# Nanobody variants against an Enterobacterales PAS domain S-box protein

The target was a PAS domain S-box protein from Enterobacterales.

Target sequence: MEITLQHFLMTLGDAVVISDVSGNITLWNAAAERLFGFTQAQALGASLDIIIPEKYRQRHWTGYGNTMHNRMTKYHASLLRVPAVKQDGSLISIAFTVALLPGIKKEDSLIVAIIRDDTANFNEHKKG

Starting nanobody: QVQLQESGGGLVQPGGSLRLSCAASGFTVRFFIMNWVRQAPGEGREWVSSIENRDGRIYYADSVKGRFTIARDNVKNTLYLLMDSLKSDDTAVYYCARVTGFSNNLDEATYSWGQGTQVTVSS

The two are predicted to dock like this:
Amino acid sequence: MEITLQHFLMTLGDAVVISDVSGNITLWNAAAERLFGFTQAQALGASLDIIIPEKYRQRHWTGYGNTMHNRMTKYHASLLRVPAVKQDGSLISIAFTVALLPGIKKEDSLIVAIIRDDTANFNEHKKG
Amino acid sequence: QVQLQESGGGLVQPGGSLRLSCAASGFTVRFFIMNWVRQAPGEGREWVSSIENRDGRIYYADSVKGRFTIARDNVKNTLYLLMDSLKSDDTAVYYCARVTGFSNNLDEATYSWGQGTQVTVSS
Repeated sequence: MEITLQHFLMTLGDAVVISDVSGNITLWNAAAERLFGFTQAQALGASLDIIIPEKYRQRHWTGYGNTMHNRMTKYHASLLRVPAVKQDGSLISIAFTVALLPGIKKEDSLIVAIIRDDTANFNEHKKG
Repeated sequence: QVQLQESGGGLVQPGGSLRLSCAASGFTVRFFIMNWVRQAPGEGREWVSSIENRDGRIYYADSVKGRFTIARDNVKNTLYLLMDSLKSDDTAVYYCARVTGFSNNLDEATYSWGQGTQVTVSS
């Protein structure tokens, strides 16, 4: 049995989001559509800002720029947790890992995020 | 559904001015790199101007620099091209284009396009 990359990405339960040196989305799988509410047609070419709450954007872009400039991430294998915003404006909590896909040139490098909903775990710790 | 609809074209004398509009629906213009592109009769498409999404940096083709102004209205979700000092060489169909794909080849960039609006500069 042969599995294509597209078939693999379409069947994953976790969201896969890939972005370029400028932070524009180049890949957005079916799970990303379900998680964030943006269709692939709405997300491809968009800034990652579409899922980042405004107050966190500056910090995110500083870290993103450092990763792309240095062609390395200090977060390899670490599970990261942050708030995110959906298409309808609602907030969720996400857990994710990141990887750098280095290009032949620095400007060809990509960042891959593998993402799942962390809202249930976040709400459990936030209870009153 | 993603849609782009250009308007504001027309017949104008040399030295005149026009403002083109591109109404977008199904996506938020602010988050995309947006372009104006034109096509004169019998010619290929020519890039005119771009506005970047995150920092808003603006670029113009040398042929229009100083005469054309790209602008974005985030409240109306609309892209504009203000054209001054029009010349007969500016006669073309003008298209608003949203960048939707990433290509390893500059000639194969993927775009969502509007239907275009005709600008004719004639004495």

All structures were modeled, and the effects on binding are estimates that have not been tested by experiment.

## F31H

The first candidate changed F31 in the nanobody's CDR1, which lay against target D49 and I50 and shared a backbone hydrogen bond with target S47. It was predicted to bind much more weakly than the start. No reliable pose emerged, but the smaller, more polar histidine probably covered I50 less well.

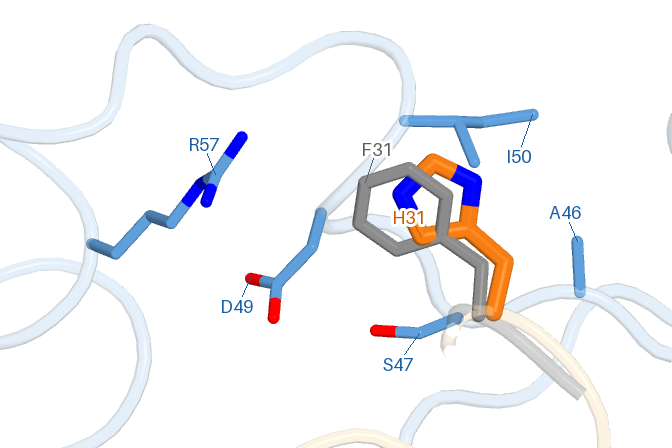
F31H laid onto the earlier pose near target S47, D49 and I50, with the old side chain gray, the new one orange and target residues blue. Only one of the repeated predictions is pictured each time, with dashes for its possible hydrogen bonds; the discussion ignores those that don't recur across predictions.

## G26S/R98T/T100F

The backbone of nanobody G26 hydrogen-bonded to target Q42. In CDR3, R98 bonded to the backbone of target A41, and T100 grazed target L44 and G45. The predicted effect of changing all three was strongly negative. The complex could not be modeled with confidence. Threonine is probably too short to replace the arginine's bond, though no single change could be blamed.

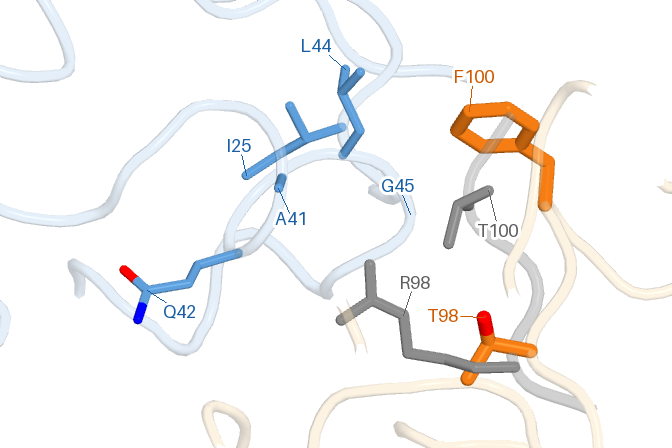
T100F and R98T laid onto the earlier pose near target A41, Q42, L44 and G45.

## F31Y/F32I/T100N

This candidate changed nanobody F31 and T100 along with F32, whose ring rested on target G45 and A46. The set was expected to reduce affinity. Its placement was uncertain, and altering both neighboring phenylalanines may have disturbed the fit of CDR1.

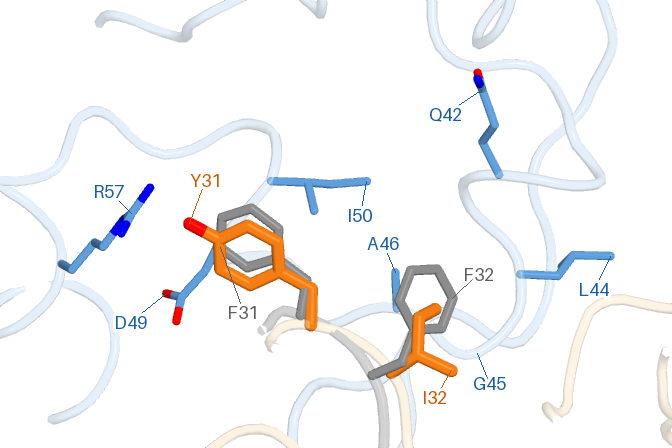
F31Y and F32I with target G45, A46, D49 and I50.

## N53G/R54H/R98F

In CDR2, N53 hydrogen-bonded to target N24, while R54 bonded to the backbone of target S22 and leaned on target W61. Both were replaced, together with R98, the partner of target A41. Much weaker binding was predicted, with no dependable pose. Replacing three hydrogen-bonding side chains at once plausibly removed too much support.

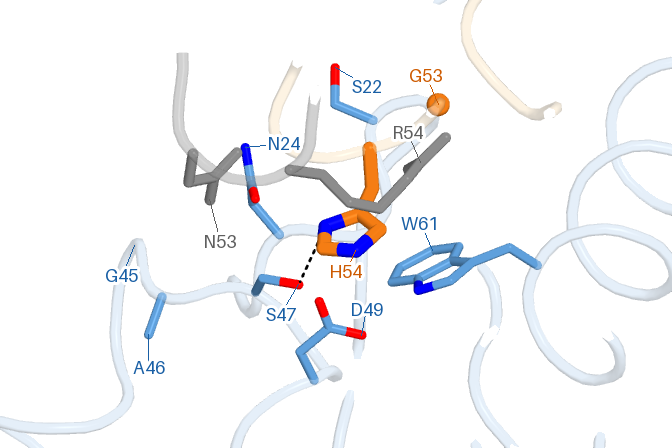
R54H and N53G with target S22, N24 and W61.

## G26A/F31Y/R54W

These changes involved the nanobody residues facing target Q42, D49/I50 and S22/W61, respectively. Together they were expected to reduce affinity sharply. The new contacts could not be established. A bulky tryptophan may fit poorly where a flexible arginine lay, but its effect was not isolated.

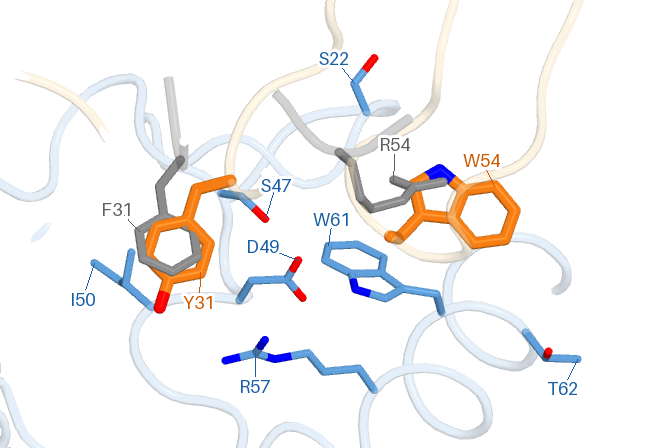
F31Y and R54W with target S22, D49, I50 and W61.

## F32Y

Nanobody F32, which covered target G45 and A46, gained a hydroxyl. The predicted effect was large and negative. Although the binding geometry remained unresolved, a ring lying over such small residues sits near the target backbone, where there may be neither room nor a partner for a hydroxyl.

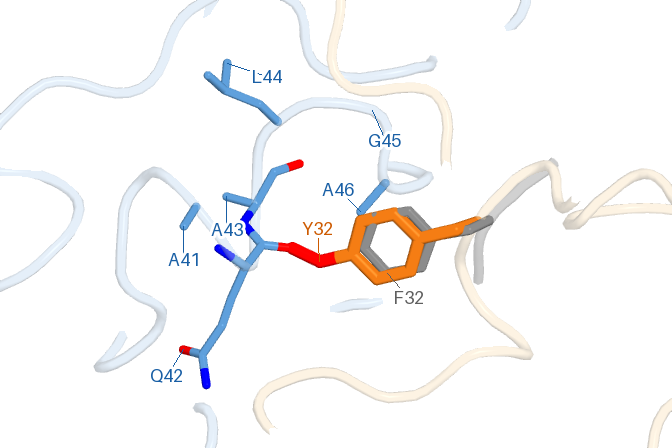
F32Y with target L44, G45 and A46.

## F31D

Aspartate replaced the nanobody ring that met target D49 and I50. This candidate was predicted to bind far more weakly and could not be placed reliably. As with histidine, lost hydrophobic contact was a likely cause, perhaps compounded here by repulsion from D49.

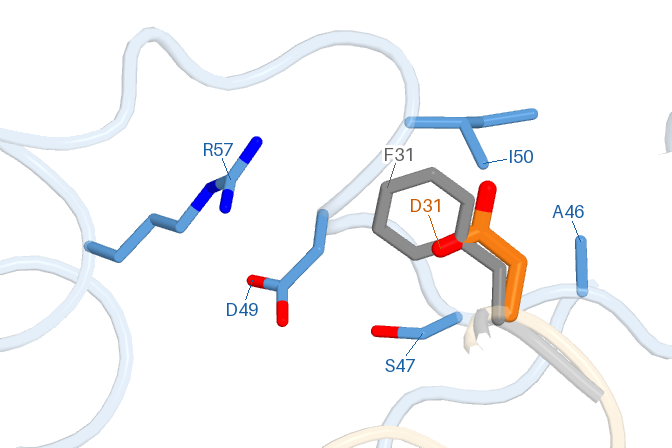
F31D laid onto the earlier pose near target S47, D49 and I50.

## I33F

I33 in CDR1 made only marginal contact with target N24. Phenylalanine there was expected to reduce affinity greatly, so the start remained the running best. There was no trustworthy pose to explain the loss, though the larger ring might have displaced neighboring loop residues.

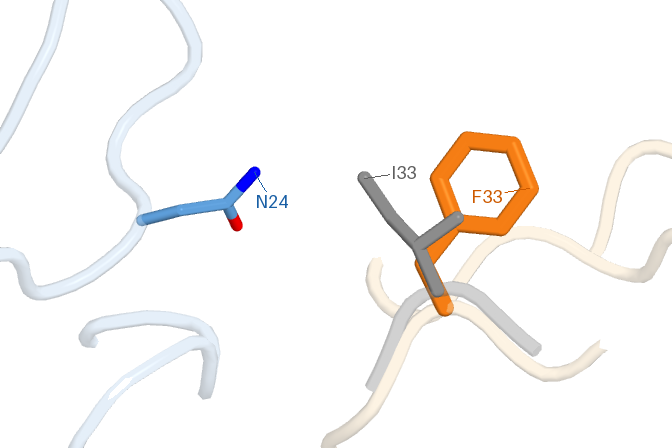
I33F with target N24.

## T100I

Nanobody T100 only brushed target L44 and G45. With isoleucine, the candidate was predicted to bind more tightly and became the running best. I100 settled against target L44, suggesting that a larger, nonpolar side chain suited the leucine better while preserving threonine's branched shape.

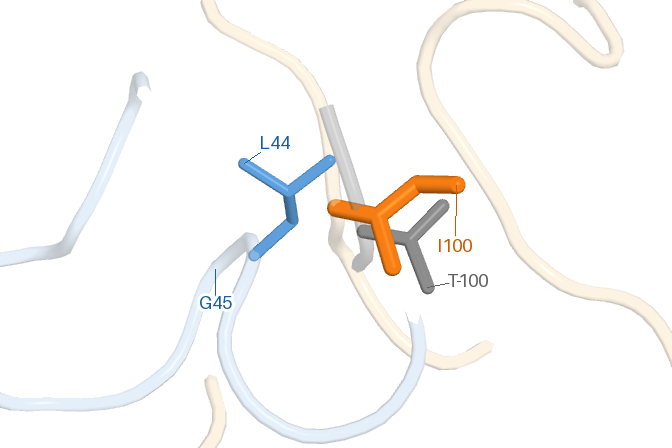
T100I with target L44 and G45.

## R98K

With T100I carried forward, lysine replaced nanobody R98, the hydrogen-bond donor to the backbone of target A41. The predicted effect was strongly negative. K98 kept both the bond and the positive charge, so the contacts did not explain the loss. Arginine's flat guanidinium group may provide a fit that an amine cannot.

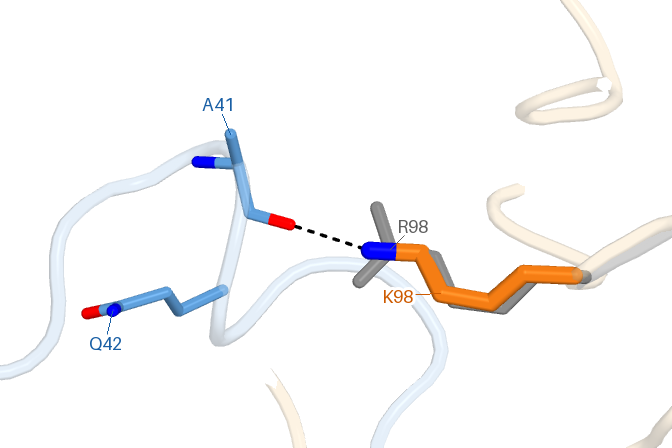
R98K with target A41 and Q42.

## V99K

V99 in CDR3 lay at the fringe of target L44 and G45. Lysine was expected to enhance affinity greatly, and V99K joined T100I in the running best. K99 touched the same residues just as lightly, leaving the gain unexplained by contacts. An influence on loop shape or on longer-range electrostatics was possible.

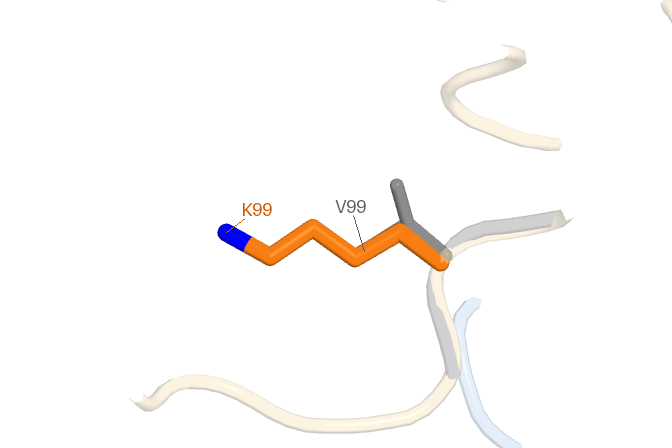
V99K, with no target residue close enough to be drawn.

## R98Q

This change put a neutral amide in place of the nanobody arginine bonded to target A41. Binding was predicted to be weaker than for the running best. Q98 made no lasting target contact, and the loss spread: framework V2 left target A41, nanobody G26 lost its bond to target Q42, and nanobody I100 no longer rested on target L44. R98 thus appeared to organize the surrounding interface.

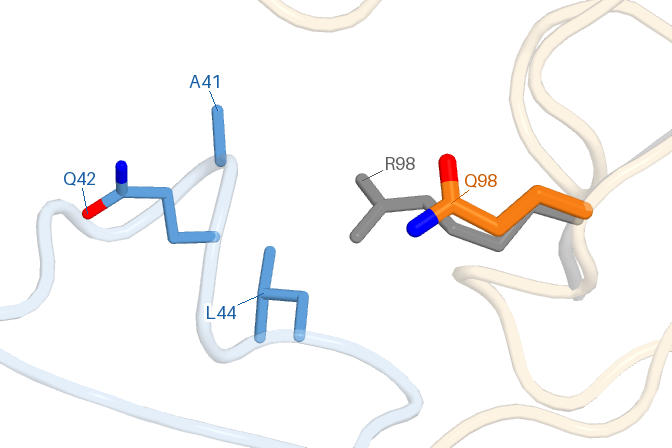
R98Q with target A41, Q42 and L44.

## R54H

Nanobody R54, which engaged target S22 and W61, was changed to histidine on its own. The predicted effect was negative. H54 nevertheless kept both interactions, lay against target S22 and S47, and added a hydrogen bond to target N24. These contacts did not account for the result, and arginine's reach or charge may have mattered more.

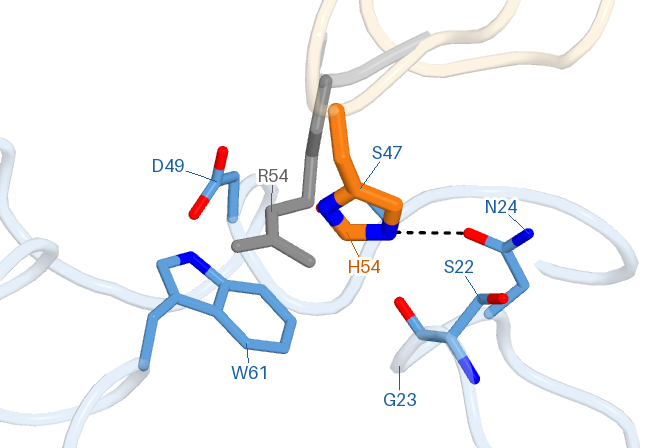
R54H with target S22, N24, S47 and W61.

## R54Y

Tyrosine replaced the same arginine beside target S22 and W61. The candidate was predicted to bind much more weakly, and its pose was uncertain. Taken with R54H, this suggested that the site prefers a flexible, positively charged side chain to a ring.

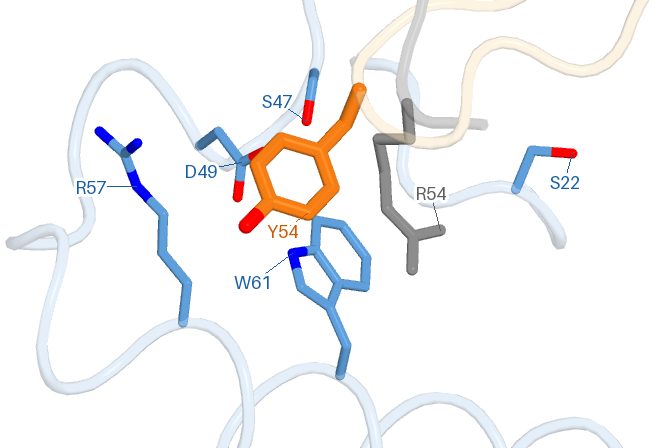
R54Y with target S22, D49 and W61.

## G26H/K99R/F102L

In the running best, G26 bonded through its backbone to target Q42, K99 skimmed target L44 and G45, and F102 in CDR3 sat against target D20 and T26. The combined changes were expected to enhance affinity, and all three were carried forward. Each new residue kept its predecessor's contacts, so the source of the gain was unclear. A backbone bond can survive a side-chain swap, and the other two changes conserved positive charge and hydrophobicity, which may explain why they were accommodated.

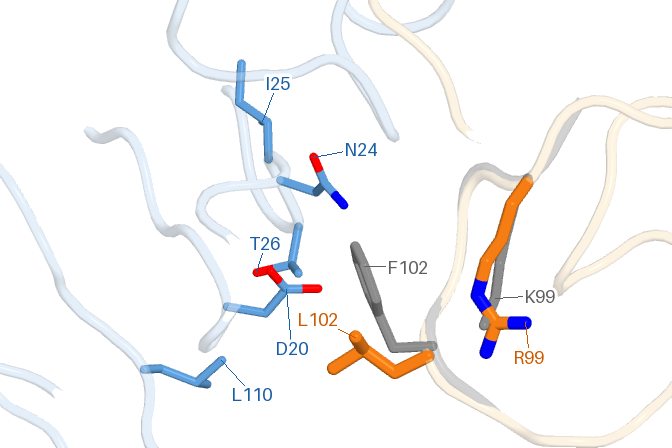
F102L and K99R, with target D20, T26 and L110 drawn.

## R30Q

R30 in CDR1 sat close to target R57, another positive charge. Changing it to glutamine left predicted binding about the same, and the running best kept R30. Q30 formed no persistent target contact. The repulsion it removed may have been mild, perhaps screened by solvent.

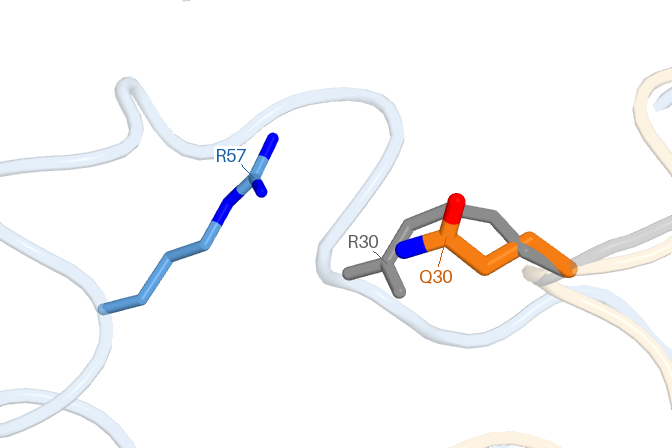
R30Q with target R57.

## G26H/V99R/T100I/F102L

The best design overall carried these four changes and was predicted to bind far more tightly than the start, with a confidently modeled interface.

Final nanobody: QVQLQESGGGLVQPGGSLRLSCAASHFTVRFFIMNWVRQAPGEGREWVSSIENRDGRIYYADSVKGRFTIARDNVKNTLYLLMDSLKSDDTAVYYCARRIGLSNNLDEATYSWGQGTQVTVSS

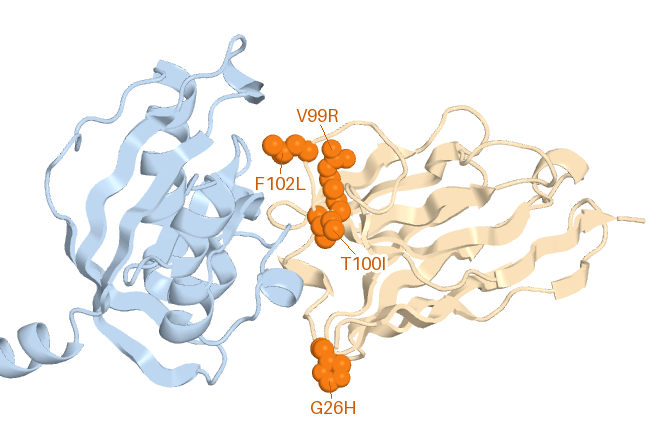
The final complex, with the target pale blue, the nanobody pale orange and side chains that differ from the start as orange spheres.

## What the predictions favored

The predictions favored phenylalanines at nanobody positions 31 and 32, against target D49/I50 and G45/A46, and arginines at nanobody positions 54 and 98, reaching the target backbone at S22 and A41. Nanobody N53 supplied a hydrogen bond to target N24, although it was never changed alone.

In CDR3, they favored isoleucine at 100 against target L44 and a long, positively charged residue at 99, despite its scant contact. Nanobody H26 and L102 were compatible with tighter predicted binding, but only a combined change supported them.

The changes to avoid were polar replacements for the two CDR1 phenylalanines, a phenylalanine at nanobody position 33, rings at 54, and substitutes for R98, even one as similar as lysine.